# Nanobody variants against a Pseudoalteromonas carrier domain

The target was a carrier domain-containing protein from Pseudoalteromonas luteoviolacea, and the sequence used may represent a single domain of it.

Target sequence: MINKEQVTDIVYNAICAYLDVERAELSDTSQLEDEWQLDSTEMVCVAVDMEKELGFKLRGLKFSELETISDVINEVLRIADLHEAQERAAEVV

Starting nanobody (VHH) sequence: DVQLQESGGGLVQAGGSLRLSCAASGSSVSDMSVGWWRQAPGKEREFVARITDEGHTGLADSVKGRFTISIDSAENTLALQMNRLKPEDTAVYYCFAKLGRRYWGQGTQVTVSS

Folding the sequences together gives this model.
Amino acid sequence: MINKEQVTDIVYNAICAYLDVERAELSDTSQLEDEWQLDSTEMVCVAVDMEKELGFKLRGLKFSELETISDVINEVLRIADLHEAQERAAEVV
Amino acid sequence: DVQLQESGGGLVQAGGSLRLSCAASGSSVSDMSVGWWRQAPGKEREFVARITDEGHTGLADSVKGRFTISIDSAENTLALQMNRLKPEDTAVYYCFAKLGRRYWGQGTQVTVSS
């Protein structure tokens, strides 16, 4: 089961790798586009790295609706929870 | 190798402004990821501002809306404009650059009196 702490680490690591910055330079309130000039196209590249760490696709993730790093963390966690529920339903069959 | 030298520090009253400058040599500031960090007495060095070599910029939460980072390619310098200064901004400010390796200036003291 992927928890919020694991999702937080995955999101920060992917953004830090893309920007080539350290985690201390970011915070949950960091604004992706308005502060860091990360547009939705660039965040798709970031999402590829997150998917590699997660092991599944982040289907339905819309960066144009997400403003802060906290918003990204919460949405990725929501998708991860749905994915895990789908995995459990398939196992029962 | 890259060398960095800060200037513009000093004593200022709360609510005032200062502009820090950092002269770079050995490479163009537009080819490097550059920024500012600071260290208050008894505290760890903390992030202030960054401009990456691809033009992304960021500011620490504590300085957003008050500080601005910029570069001047013609002078090969970077600057930190500090407005509405608070006593909590008192620190040694370090210029930072990354071009593969990391480079630091010697620091400049900023003291904000209440």

The site was an acidic surface of helices and loops, where target D20, E22, E25, E35 and E42 lay among the nonpolar L19, V21, W36 and L38 and the polar S27, T29 and Q37. Residues were numbered sequentially along each chain, without an antibody numbering scheme. All structures and binding effects described here were computed, and none was measured.

The starting nanobody met this site with CDR2, CDR3 and part of its framework. Each variant carried mutations in the nanobody and was compared with the template, the best design up to that point.

## 1. K98R

K98, in CDR3, lay against target D20 and formed a salt bridge with it. Computed binding went down with arginine in its place. The variant could not be positioned reliably on the target, so retaining the positive charge was evidently not enough in this setting.

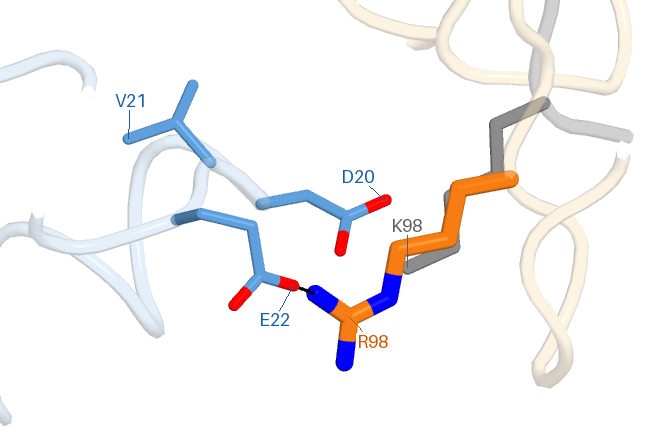
K98R near target D20, V21 and E22, with the old side chain in gray, the new one in orange and target residues in blue. The close-ups each come from a single predicted structure, whose polar contacts are dashed; the description keeps to bonds found in a majority of the models.

## 2. R50N

R50, in CDR2, rested on target V21 and formed a salt bridge with target E25. Asparagine here was computed to be unfavorable, and the binding mode became uncertain. Being short and neutral, it probably could not reach across V21 to pair with the carboxylate.

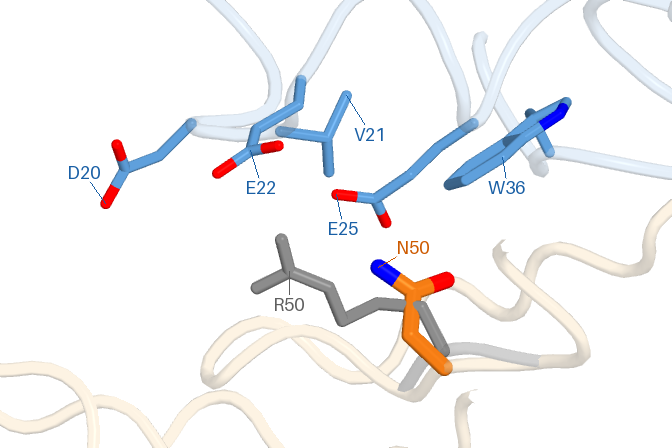
R50N near target V21 and E25, with the variant superimposed on the template's pose.

## 3. T52I

T52, in CDR2, only grazed target L19 and V21. The isoleucine variant was less likely to bind, by the model, and had no well-defined placement. Although a nonpolar residue might seem suited to these neighbors, the extra bulk or the missing hydroxyl may have disturbed the loop's fit.

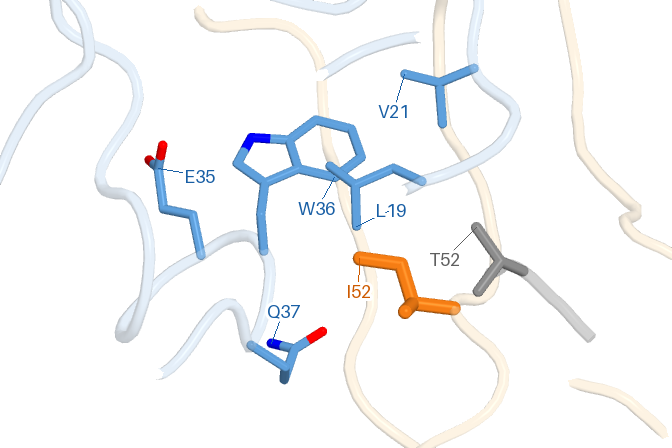
T52I beside target L19 and V21.

## 4. R50Y/G55S

This variant changed R50, the partner of target V21 and E25, together with G55, a CDR2 residue in faint contact with target Q37. The pair was expected to reduce affinity, and no dependable complex emerged. Tyrosine cannot form a salt bridge and serine restricts a backbone more than glycine, so either could have contributed.

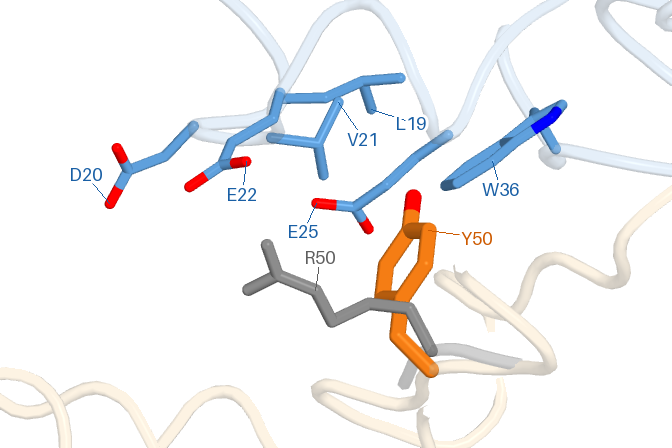
R50Y near target V21, E25 and W36, with the variant superimposed on the template's pose.

## 5. R50L

Leucine replaced R50, which lay on target V21 and paired with target E25. The mutation was predicted to be harmful, leaving the nanobody's position unresolved. Leucine could in principle cover a valine, but it offers nothing to a carboxylate, suggesting that nonpolar contact alone was insufficient here.

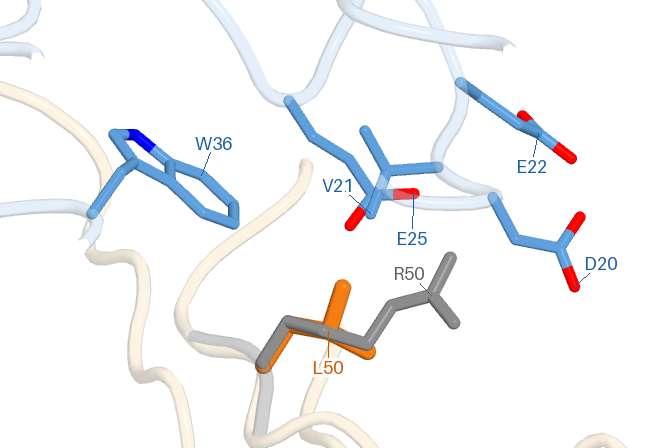
R50L near target V21 and E25, with the variant overlaid on the template's pose.

## 6. T57S

T57, in CDR2, was hydrogen-bonded to target Q37, partly through the backbone. With serine, computed binding went up, and this variant became the template.

S57 preserved the bonding to Q37, while nanobody R50 gained a hydrogen bond to the backbone of target D20. Removing the methyl group while keeping the hydroxyl may have let CDR2 settle more closely against the target.

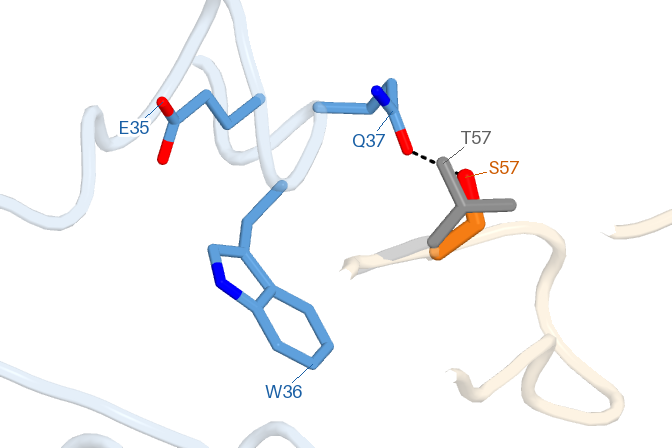
T57S beside target E35, W36 and Q37.

## 7. E54A/K98R

E54, in CDR2, had no persistent contact with the target, whereas K98 formed a salt bridge with target D20. Mutating both was computed to be unfavorable, and the T57S template was retained.

A54 likewise stayed clear of the target, R98 kept the bridge, and nanobody H56 gained a hydrogen bond to the backbone of target Q37. These contacts did not account for the decline.

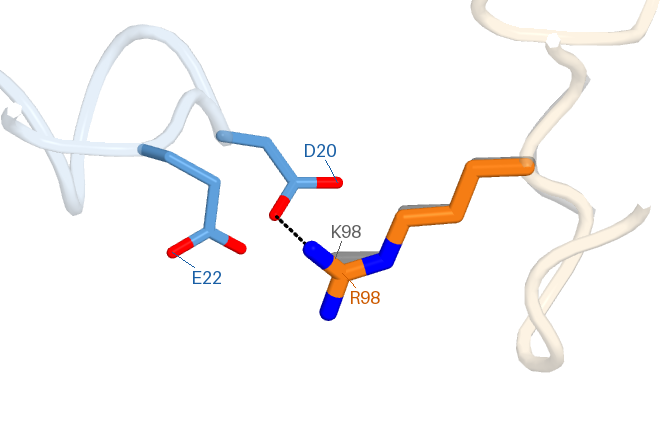
K98R, from the E54A/K98R variant, near target D20 and E22.

## 8. H56S

H56, in CDR2, nestled among target L19, W36, Q37 and L38 and hydrogen-bonded to target E42. Serine was expected to reduce affinity sharply, and the model found no convincing arrangement for the complex. So small a side chain would probably leave this largely nonpolar niche unfilled and fall short of E42.

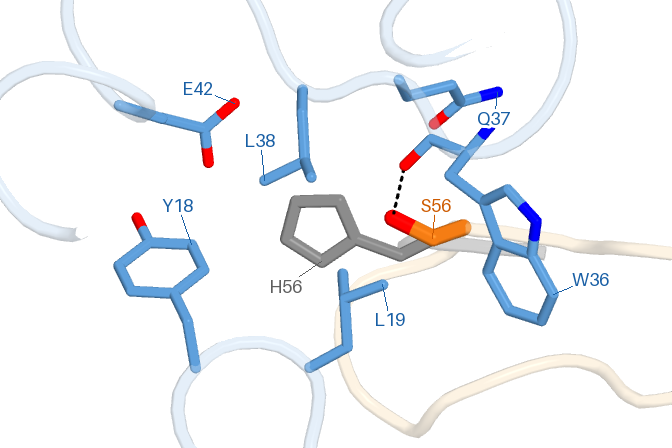
H56S among target L19, W36, Q37, L38 and E42.

## 9. S30D/R102D

S30, in CDR1, made no lasting target contact, while R102, in CDR3, formed a salt bridge with target E22. The double mutation was predicted to be helpful and was carried forward with T57S.

Neither aspartate engaged the target consistently, and the bridge from position 102 was gone. The contacts therefore did not explain the gain, which could not be credited to either mutation alone. The R102 bridge was, however, dispensable in this combination.

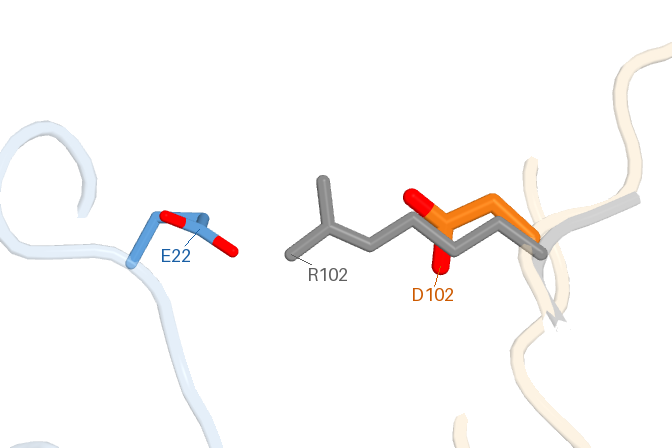
R102D, from the S30D/R102D variant, near target E22.

## 10. K98R

In the S30D/T57S/R102D template, K98 lay against target D20 and formed a salt bridge with it. Arginine was now expected to enhance affinity, and it joined the template.

R98 formed salt bridges with both target D20 and E22 and hydrogen-bonded to the D20 backbone, as the broad guanidinium group allows. Variants 1 and 7 had carried the same mutation with R102 still present. A plausible reading is that removing R102 freed E22 for R98, although S30D was introduced at the same time.

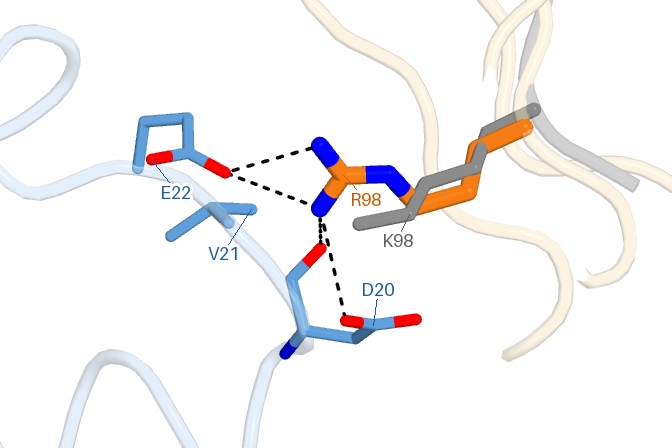
K98R near target D20, V21 and E22.

## 11. T52M

Methionine replaced T52, which was in marginal contact with target L19 and V21. Computed binding fell steeply, and the variant could not be placed with any certainty. Both a branched and a flexible nonpolar replacement had now been unfavorable, suggesting that this position had little spare room or depended on the threonine hydroxyl.

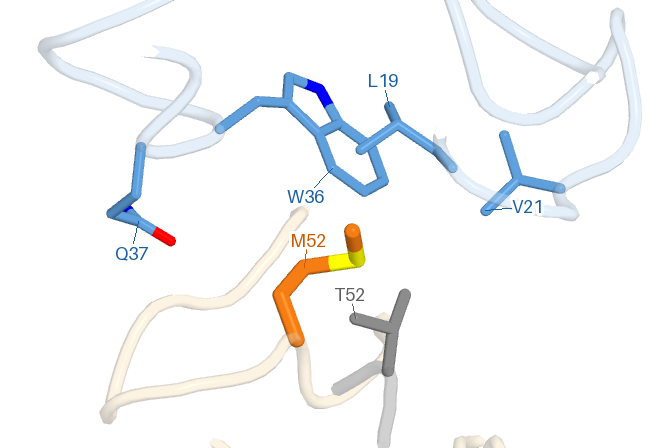
T52M near target L19 and V21, with the variant superimposed on the template's pose.

## 12. H56Y

Tyrosine was substituted for H56, whose ring contacted target L19, W36, Q37 and L38 and hydrogen-bonded to target E42. By the model, the variant was much less likely to bind.

Y56 retained the hydrogen bond and most of the packing but leaned on E42 instead of L38. Nanobody R98 also lost its hydrogen bond to the target D20 backbone. The longer side chain may have displaced the nanobody, which, together with H56S, pointed to a niche sized for histidine.

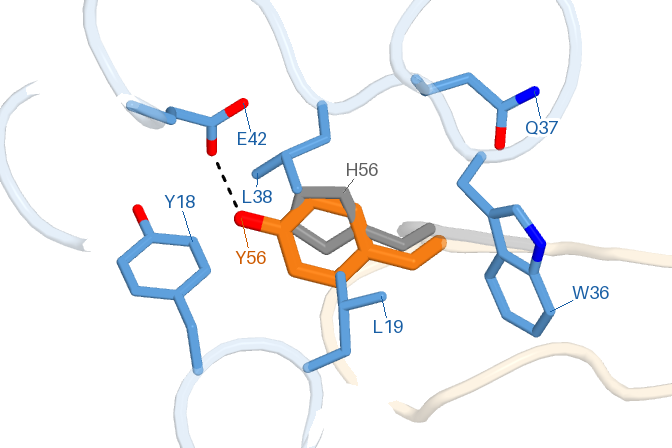
H56Y among target L19, W36, Q37, L38 and E42.

## 13. G58K

G58, in CDR2, just brushed target W36. Lysine was predicted to be very harmful, and no reliable binding mode was obtained. Despite the acidic surroundings, the added charge brought no evident benefit. The close approach to W36 may have left no space for a long side chain, or the backbone may have needed glycine's flexibility.

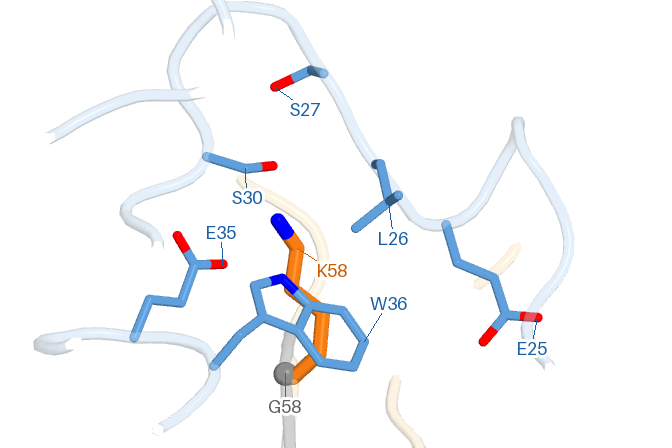
G58K near target E25, E35 and W36, with the variant overlaid on the template's pose.

## 14. R50Y/G58N

R50 now engaged target V21, E25 and the D20 backbone, and G58 lightly contacted target W36. Replacing both was computed to be strongly unfavorable, with the complex left poorly defined. Loss of the salt bridge and crowding near W36 were both plausible causes, and this variant could not separate them.

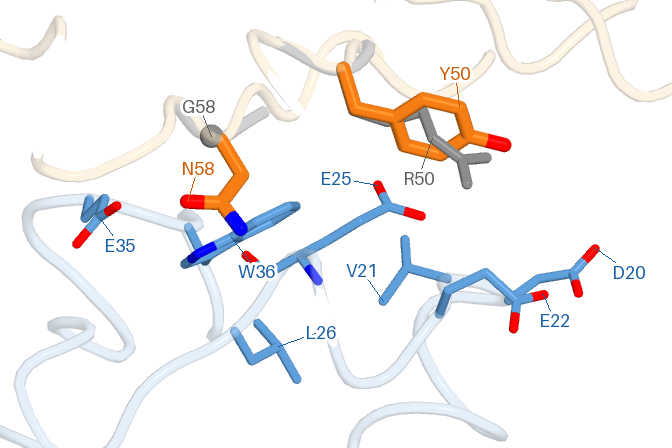
R50Y/G58N near target D20, V21, E25 and W36, with the variant superimposed on the template's pose.

## 15. S57D

S57 held target Q37 through hydrogen bonding that included the backbone. Computed binding went down with aspartate, and serine was kept.

D57 maintained the same bonding, so the contacts alone did not explain the result. A negative charge near target E35, on an already acidic surface, may have carried an electrostatic cost.

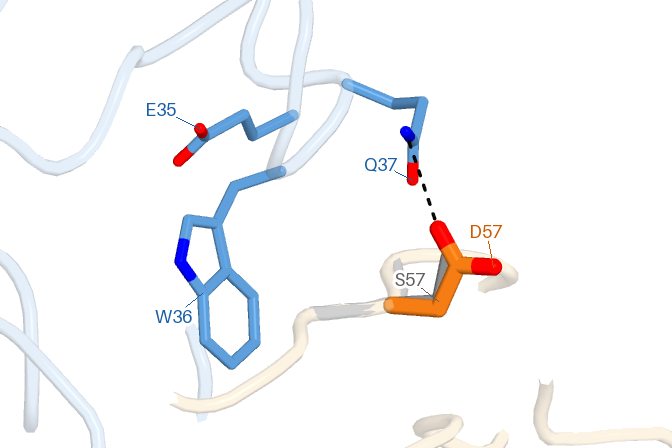
S57D beside target E35, W36 and Q37.

## 16. R50K/G58M

Lysine replaced R50, the partner of target D20, V21 and E25, and methionine replaced G58, at the edge of target W36. A large reduction in affinity was expected, and the variant's orientation could not be established. Lysine keeps the charge but lacks arginine's spread of hydrogen-bond donors. Because methionine could have caused crowding by itself, the effect of R50K alone remained unknown.

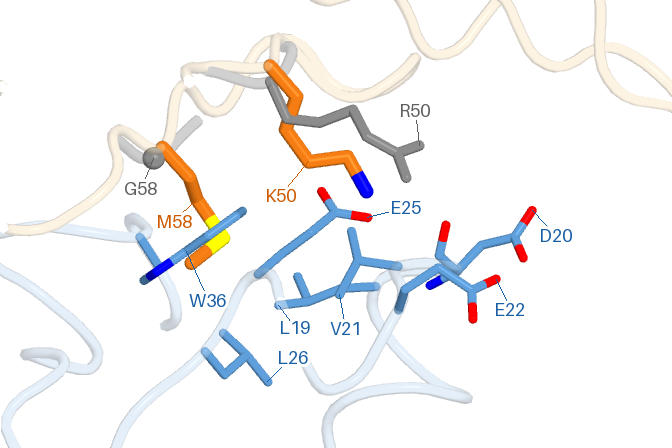
R50K/G58M near target D20, V21, E25 and W36, with the variant overlaid on the template's pose.

## 17. R50S

Serine was introduced at R50, which spanned target V21 between the E25 carboxylate and the D20 backbone. The variant was far less likely to bind, by the model, and yielded no trustworthy complex. As with asparagine and leucine, the probable cause was the loss of both reach and positive charge.

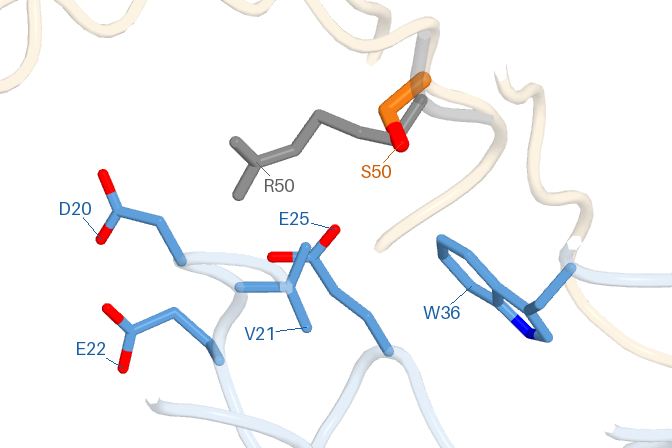
R50S near target D20, V21 and E25, with the variant superimposed on the template's pose.

## 18. G55T/S57N

G55 skimmed target Q37, and S57 was hydrogen-bonded to it. Together, these mutations were predicted to be highly harmful, and neither was kept.

T55 made no sustained target contact, and N57 lost the bonding to Q37, only grazing target E35. Nanobody H56 also lost its packing against target W36. This stretch of CDR2 appeared to have shifted, though either mutation might have been responsible.

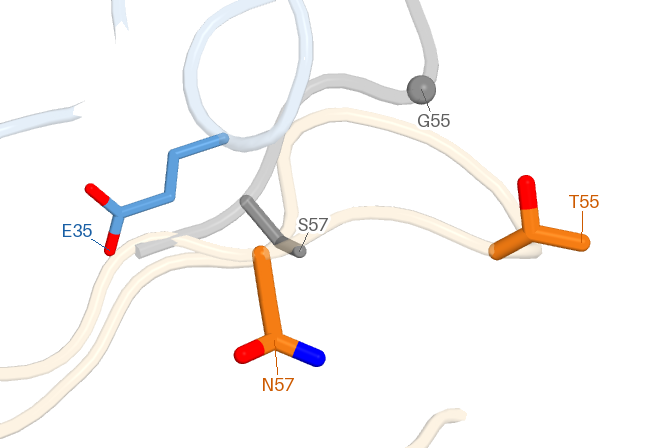
G55T/S57N near target E35, with the template superimposed on the variant's pose.

## Final design and preferences of the site

The best design was variant 10, carrying S30D/T57S/K98R/R102D. Its computed binding was far better than that of the starting nanobody, and its interface was predicted with moderate confidence.

Final nanobody sequence: DVQLQESGGGLVQAGGSLRLSCAASGSSVDDMSVGWWRQAPGKEREFVARITDEGHSGLADSVKGRFTISIDSAENTLALQMNRLKPEDTAVYYCFARLGRDYWGQGTQVTVSS

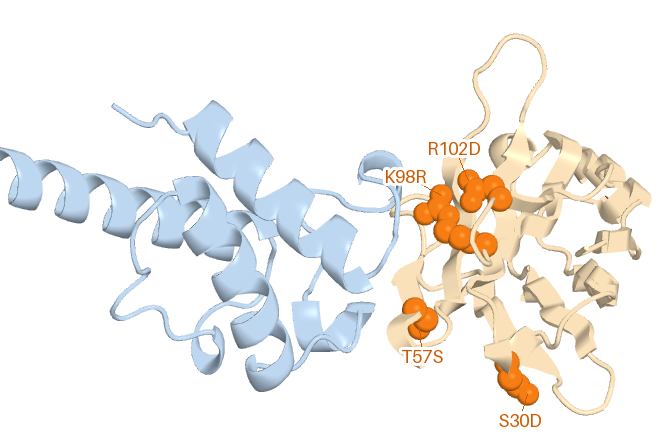
The final complex, with the target in pale blue, the nanobody in pale orange and side chains that differ from the start as orange spheres.

The nanobody framework supplied contacts that no variant tested. W37 and F47 lay against target E25, and K64 formed a salt bridge with target E35. Nanobody D61 hydrogen-bonded to target S27 but sat close to the like charge of target E35.

The predictions favored arginines that engaged both carboxylates and backbone on the acidic stretch from target D20 to E25. Nanobody R50 served target E25, V21 and the D20 backbone. Nanobody R98 served target D20 and E22, but was favored only once S30D/R102D was present. In CDR2, the predictions also favored histidine at 56, fitting among target L19, W36, Q37 and L38 while reaching E42, and a small, neutral serine at 57 for bonding to target Q37.

The changes to avoid, by these predictions, were neutral replacements for nanobody R50, a much smaller or larger residue at 56, an acid at 57 and larger nonpolar residues at 52. Keeping glycine at nanobody positions 58 and 55 was also favored, although 55 was changed only alongside other mutations.